Student: Which surface of the target does this binder cover? The target is a head decoration protein from Paenibacillaceae, and the binder is an 80-residue minibinder.

Target sequence: MGTISTQFASSDDRTFFGGTEVTPLTTSVKLASGQGVLYKGALLGKVTESGDYKLVDGTAEDGSEVALFVLATPEVDTSTTDLVAVAYKTGIFNRDALYVAEGDAVDKHADELREVNIHYKTDY

Starting binder: DKIMDDLLEFMEALEEGDLEAAERVMAELERAIEEIPDSPENRKALRLLKKQLEEFANFFHGEVREKIYQVIEMIRRRLS

Predicted structure:
Amino acid sequence: MGTISTQFASSDDRTFFGGTEVTPLTTSVKLASGQGVLYKGALLGKVTESGDYKLVDGTAEDGSEVALFVLATPEVDTSTTDLVAVAYKTGIFNRDALYVAEGDAVDKHADELREVNIHYKTDY
Amino acid sequence: DKIMDDLLEFMEALEEGDLEAAERVMAELERAIEEIPDSPENRKALRLLKKQLEEFANFFHGEVREKIYQVIEMIRRRLS
């Protein structure tokens, strides 16, 4: 009888979200190939030309430097092909669960995330 | 990446609550899965897609989840 009680079947869901004041709504996105393995909590930005999504990198110039969503799918291996994934388009998250490309920082994207109703809190 | 484009359109229709559009796109997706050439590379891609759809199903319930399982079964048959 476990399937009806699944809250996404992960004990990390309670440490992944930082609050309930904003309902975490989901959307589907296509992730560009060539990013390796991405995990739940990756900040995602849209490549303007293709419409595909990439792990946010503040040094990019293709549109993916602007954070829009939070990857919800636990693990997605984009190494060889584009893949559809589920992402949160709204919600309040635990800051420690979010990540961006190496060399960038989550806090650099706070204002643009707030514009799309995505917020985060640091652990107490 | 016709299969991924169709899958994205399918999921977008479901998110909008347009179950009739989702059903029409499902038929296109079935055809794309059946028509993909049988090759080691395409079999690997189908295995990855199947794994991903199994994870997707956990985000949905009811008829939406059942439709996702239908696509999973199509892929499984292709891989058998």
């Amino acid at each position: 009888m476990g399937t009806i009680s699944t809250q996404f079947a992960s004990s990390d869901d309670r440490t992944f979200f930082g609050g309930t004041e904003v309902t975490p709504l989901t959307t589907s996105v296509k992730l560009a190939s060539g990013q390796g393995v991405l995990y739940k909590g990756a900040l995602l930005g849209k490549v303007t030309e293709s419409g595909d999504y990439k792990l946010v990198d503040g040094t990019a110039e293709d549109g993916s430097e602007v954070a829009l969503f939070v990857l919800a799918t636990p693990e997605v291996d984009t190494s060889t092909t584009d893949l559809v994934a589920v992402a949160y388009k709204t919600g309040i998250f635990n800051r420690d669960a979010l990540y961006v490309a190496e060399g960038d920082a989550v806090d650099k994207h706070a204002d643009e995330l707030r514009e799309v109703n995505i917020h985060y809190k640091t652990d107490y | 990446d016709k299969i991924m484009d169709d899958l994205l359109e399918f999921m977008e229709a479901l998110e909008e609550g347009d179950l009739e559009a989702a059903e029409r796109v499902m038929a296109e997706l079935e055809r794309a899965i059946e028509e993909i050439p049988d090759s080691p590379e395409n079999r690997k891609a189908l295995r990855l897609l199947k794994k991903q759809l199994e994870e997707f199903a956990n985000f949905f319930h009811g008829e939406v989840r059942e439709k996702i399982y239908q696509v999973i079964e199509m892929i499984r048959r292709r891989l058998s």

Tutor: The site is a patch of beta strands and their adjoining loops. All the structures here are models, and every verdict on binding is a prediction computed from them rather than a measurement. Each trial is compared with the best design so far, the reference, which is initially the starting binder.

Student: What does F59V do in the binder's third helix?

Tutor: It ranks lower. Valine is smaller than phenylalanine and less suited to helices, but neither design has a reliable placement on the target, so contacts cannot explain the result.

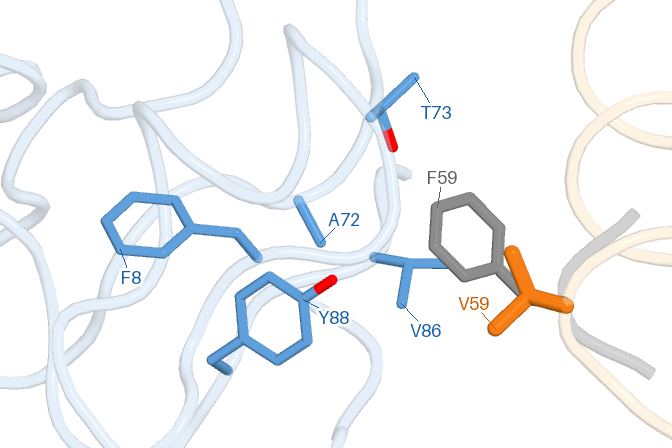
F59V near target Phe8, Ala72, Thr73, Val86 and Tyr88, with the old side chain gray, the new one orange and target residues blue. These views use one predicted model apiece and draw its polar contacts as dashes; the description keeps to bonds found in a majority of the models.

Student: And L8V, in the first helix?

Tutor: It is predicted to destabilize the complex. Valine's branching near the backbone may strain the helix, though the docking remains uncertain.

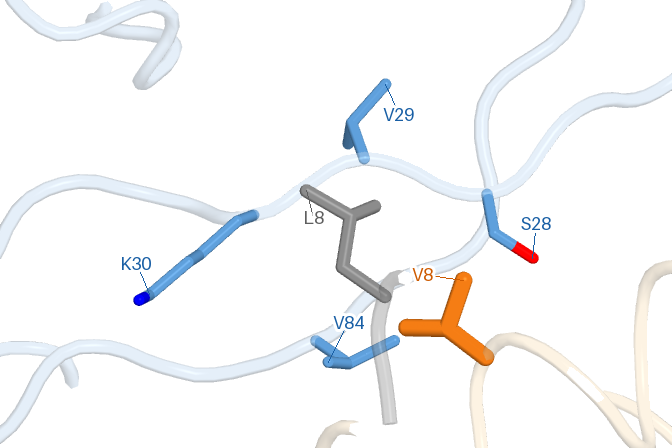
L8V beside target Ser28, Val29, Lys30 and Val84.

Student: How does M4K fare in that helix?

Tutor: Lower than the reference. A hydrophobic side chain becomes charged, but there is no dependable picture of what either touches.

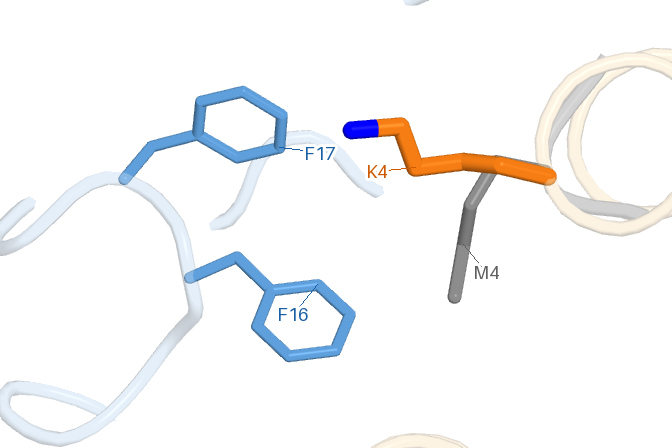
M4K near target Phe16 and Phe17, with the old binder laid onto the new pose.

Student: What about E15N, further along?

Tutor: This also ranks lower. The side chain shortens and loses its charge, while the binder's position stays unresolved.

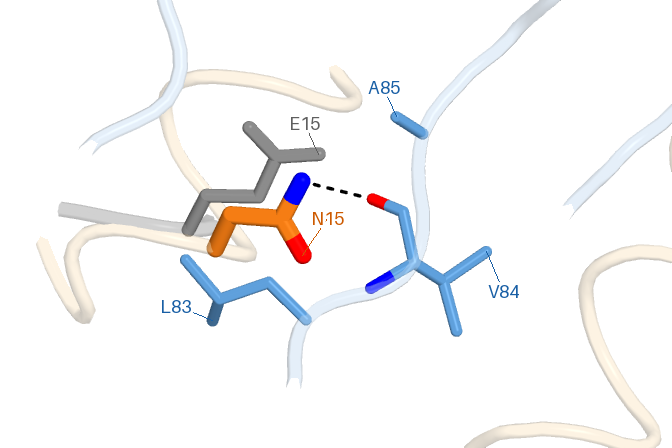
E15N near target Leu83, Val84 and Ala85, with the old binder superimposed on the new pose.

Student: What happens with D1K, at the binder's N-terminus?

Tutor: The prediction is a less stable complex. Reversing this loop residue's charge yields no trustworthy pose to interpret.

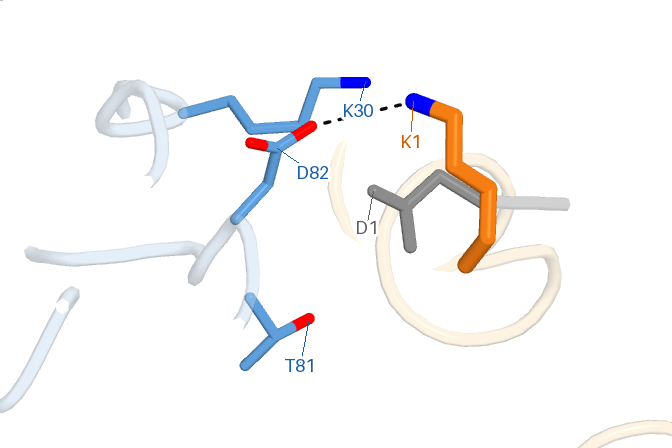
D1K beside target Lys30, Thr81 and Asp82.

Student: And D1E?

Tutor: It ranks lower too. Glutamate keeps the charge and adds reach, but the placement is again too doubtful to supply a reason.

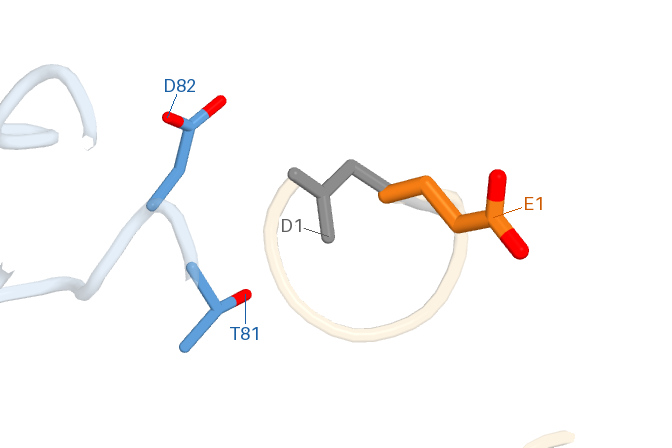
D1E beside target Thr81 and Asp82.

Student: How does M4W compare?

Tutor: It falls below the reference, still the starting binder. A bulky ring system replaces a flexible chain, with no credible contacts to show why that matters.

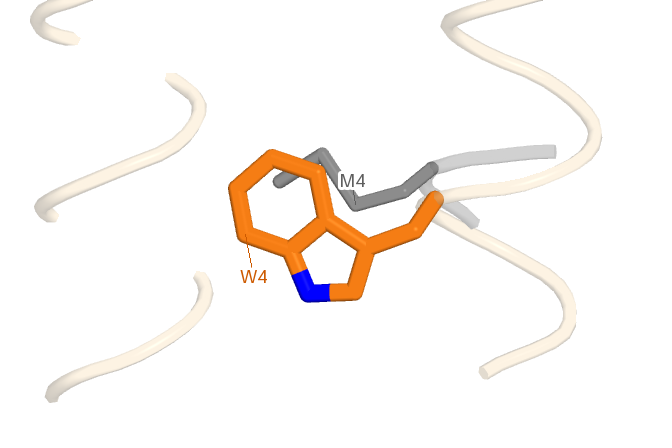
M4W with the old binder laid onto the new pose and no target residue close enough to draw.

Student: What does F56N do in the third helix?

Tutor: It ranks far higher and becomes the reference. The binder now has a well-defined pose. Its Asn56 hydrogen-bonds to target Thr73 and the backbone of Val84, and rests against Ala85 and Val86. A short amide probably suits this spot because it can satisfy a strand's exposed backbone and a nearby hydroxyl, which phenylalanine cannot.

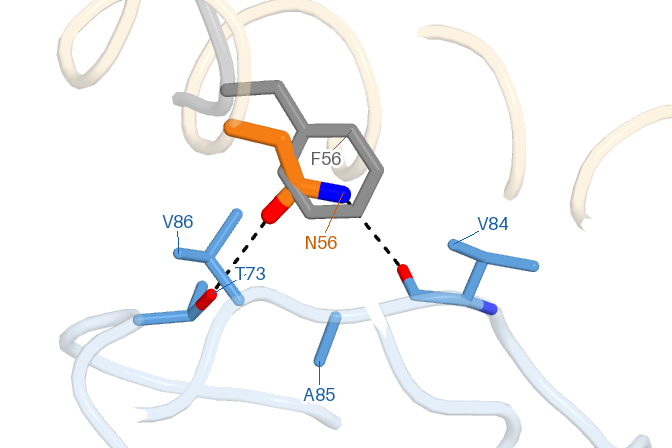
F56N among target Thr73, Val84, Ala85 and Val86.

Student: With Asn56 carried forward, what about L48H in the same helix?

Tutor: The ranking is about the same, so Leu48 stays. Both side chains lie against target Leu83, and histidine also reaches Asp77. That extra contact brings no apparent benefit.

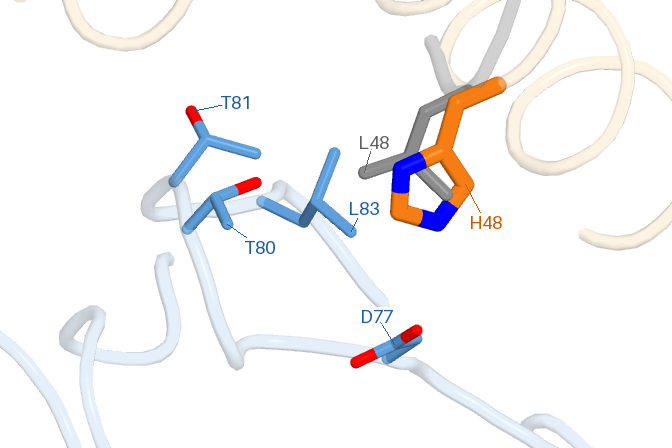
L48H near target Asp77, Thr80, Thr81 and Leu83.

Student: And E55H, also in the third helix?

Tutor: It is predicted to destabilize the complex. Binder Glu55 only grazes target Thr73, Pro74 and Glu75. Histidine settles against Pro74, and binder Lys51 gains a salt bridge to target Glu75. These apparent gains leave the decline unexplained.

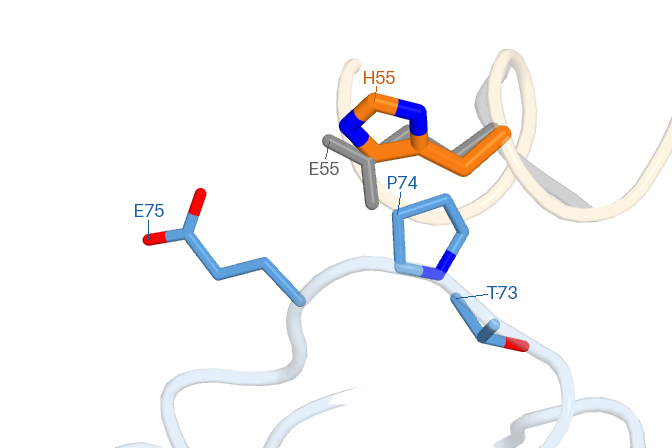
E55H beside target Thr73, Pro74 and Glu75.

Student: What does F59L change?

Tutor: It ranks roughly level, and Phe59 is retained. Leucine keeps the ring's contacts with target Ala72 and Val86 but loses Thr73. Elsewhere, binder Leu8 meets target Val84, binder Glu55 hydrogen-bonds to the backbone of target Glu75, and binder Asp1 is no longer close to the like charge of target Asp82. However, binder Asn56 loses touch with target Ala85. The gains and losses may cancel.

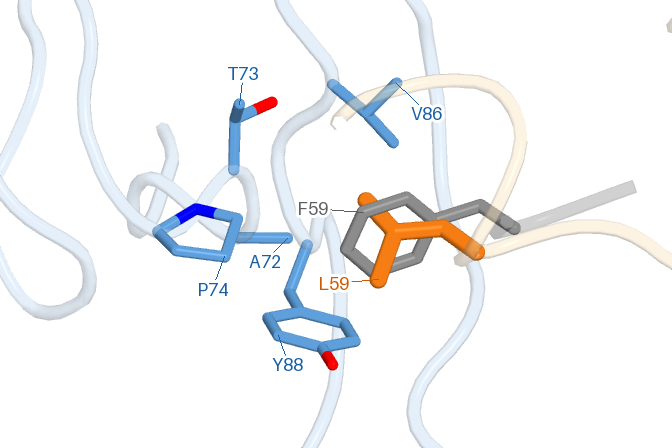
F59L near target Ala72, Thr73, Pro74, Val86 and Tyr88.

Student: How does N56Y fare?

Tutor: It ranks far lower. Tyrosine still touches target Val86 and hydrogen-bonds to Ser28, but the bonds to Thr73 and the Val84 backbone disappear. Binder Glu15 also loses its hydrogen bond and packing with target Ser28. The ring seems to carry its polar group too far to serve asparagine's partners.

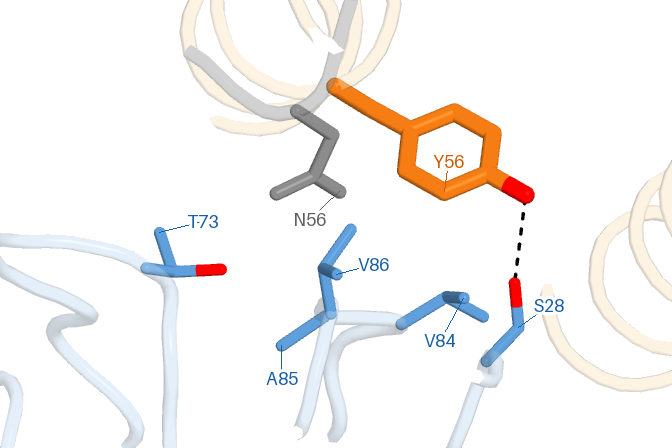
N56Y among target Ser28, Thr73, Val84, Ala85 and Val86.

Student: What about L8Q?

Tutor: It is predicted to destabilize the complex greatly. Binder Leu8 covers target Ser28 and Val29, whereas glutamine leans on Lys30. Binder Glu15 gains a hydrogen bond to target Thr27 but loses its packing against Ser28. This strand probably favors hydrophobic cover, and the earlier valine result hints that shape matters too.

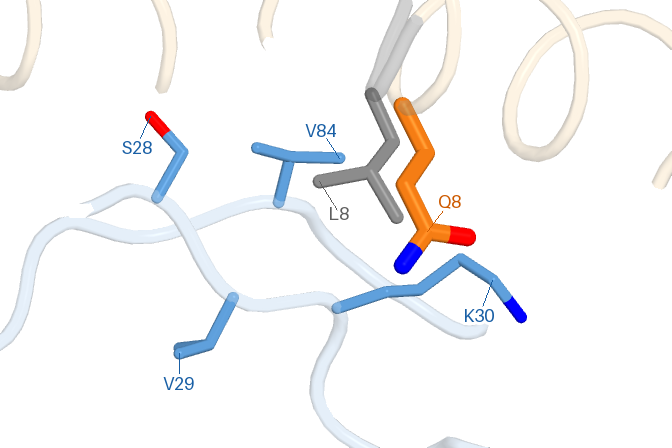
L8Q beside target Ser28, Val29, Lys30 and Val84.

Student: And N56K?

Tutor: That mutation ranks far below the reference. Asparagine's hydrogen bonds give way to a binder that cannot be placed reliably. Together with phenylalanine and tyrosine, lysine suggests that this position needs compact hydrogen-bonding geometry, and that polarity alone is insufficient.

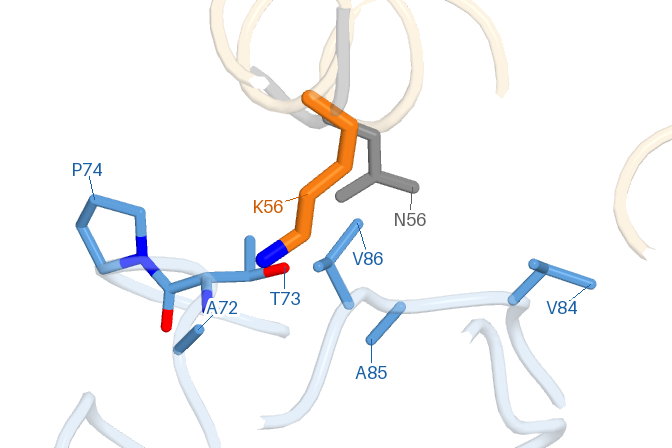
N56K laid onto the earlier design's pose, near target Ala72, Thr73, Pro74, Val84, Ala85 and Val86.

Student: What is the outcome for M4Y?

Tutor: A large predicted destabilization. Binder Met4 lies against target Asp82 and Leu83. Tyrosine keeps Asp82 and adds packing and a hydrogen bond with Thr81, but gives up Leu83, while binder Leu8 gains contact with target Val84. Methionine's flexible, hydrophobic chain may be the better fit, consistent with the lower ranks of lysine and tryptophan.

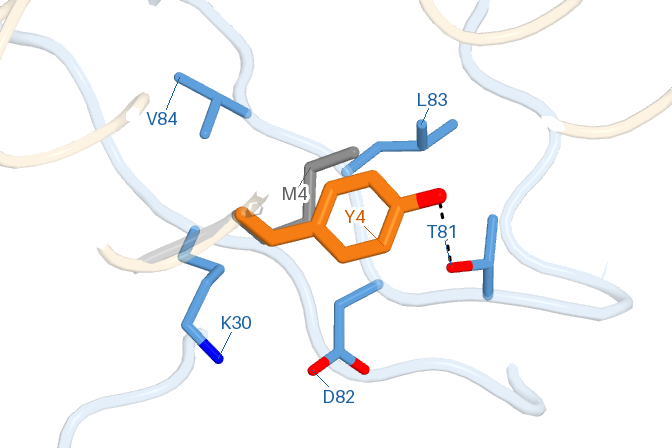
M4Y near target Lys30, Thr81, Asp82, Leu83 and Val84.

Student: How does D1S compare?

Tutor: It is predicted to stabilize the complex and becomes the reference. Binder Asp1 puts a negative charge beside target Asp82, whereas serine hydrogen-bonds to that residue through both its backbone and its side chain. Trading repulsion for hydrogen bonds probably helps. Charge may not be the whole story, since both lysine and glutamate rank lower here, albeit in the starting binder.

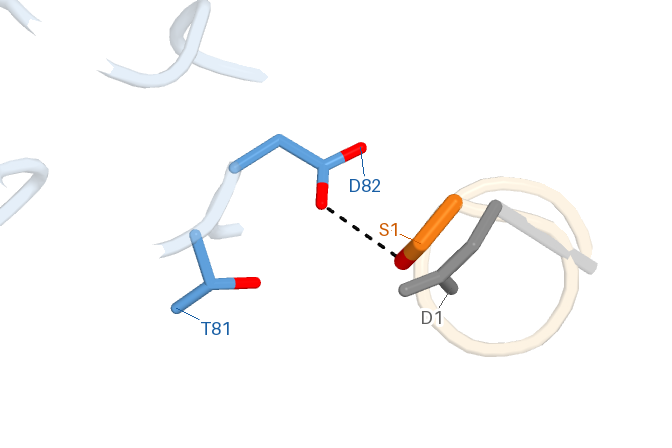
D1S beside target Thr81 and Asp82.

Student: With Ser1 and Asn56 in place, what does E55L do?

Tutor: The rank is essentially unchanged, so Glu55 remains. Glutamate just brushes target Thr73 and Pro74, while leucine sits against Thr73. The salt bridge from binder Lys51 to target Glu75 appears, as it does with histidine, again without a net gain.

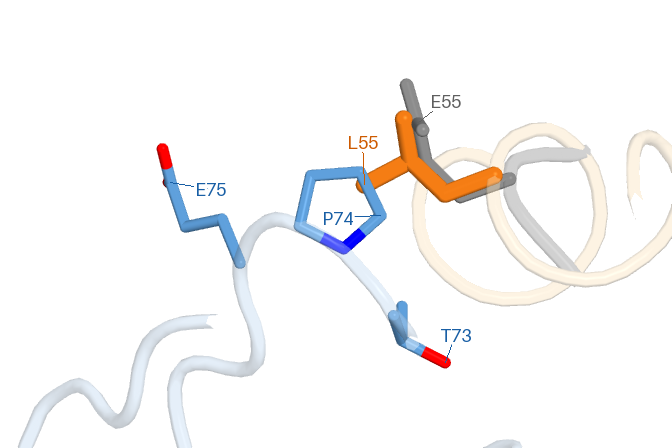
E55L beside target Thr73, Pro74 and Glu75.

Student: And M11N, in the first helix?

Tutor: It ranks far lower. Both side chains touch target Ser28, asparagine adds a hydrogen bond to it, and binder Met4 gains contact with target Val84. The contacts do not account for the drop. Lost hydrophobic bulk or asparagine's weaker preference for helices might.

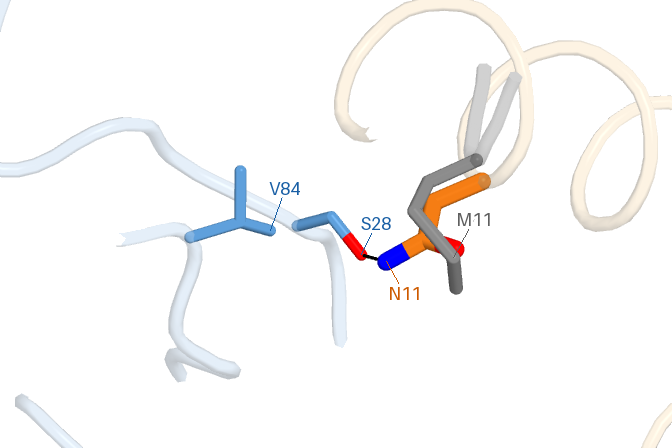
M11N near target Ser28 and Val84.

Student: Which design ranks highest overall?

Tutor: The one carrying D1S and F56N. It ranks far higher than the start, and its interface is predicted with confidence.

Its sequence is: SKIMDDLLEFMEALEEGDLEAAERVMAELERAIEEIPDSPENRKALRLLKKQLEENANFFHGEVREKIYQVIEMIRRRLS

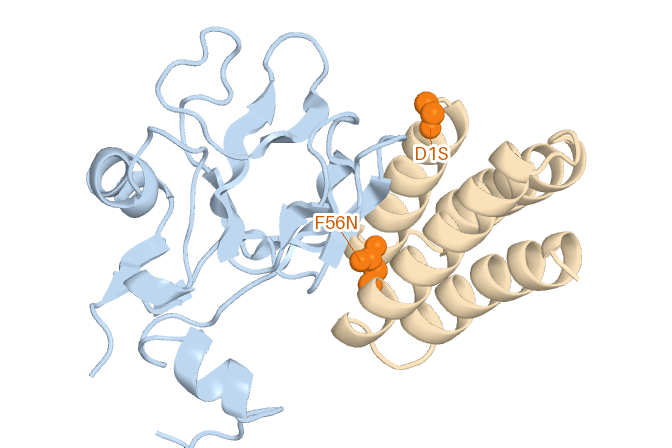
The whole final complex, with the target pale blue, the binder pale orange and the side chains changed by D1S and F56N as orange spheres.

Student: So what does this target want from a binder?

Tutor: The predictions favor two helices that combine hydrophobic cover with a few precisely placed polar groups. The clearest preference is for a short amide at binder position 56, bonding to target Thr73 and the Val84 backbone. Around it, binder Leu48 meets target Leu83, binder Phe59 and Phe60 meet target Val86, and binder Gln52 hydrogen-bonds to the backbone of target Glu75. Histidine is tolerated at binder position 48, and leucine at 55 and 59, while 52 and 60 are untested.

Along the first helix, they favor nonaromatic hydrophobic side chains: Met4 against target Leu83, Leu8 over target Ser28 and Val29, and Met11 against Ser28. Binder Glu15 hydrogen-bonds to that same serine. Two untested binder residues add contacts, Asp5 through a salt bridge to target Lys30 and Leu7 against target Val84. At position 1, a small, neutral hydrogen-bond donor suits target Asp82.

The predictions disfavor aromatic or long charged side chains at binder positions 4 and 56, a charged side chain at 1, amides at 8, 11 and 15, valine at 8 and 59, and histidine at 55. An added hydrogen bond or salt bridge is not enough by itself to expect tighter binding, especially when it costs an existing hydrophobic contact.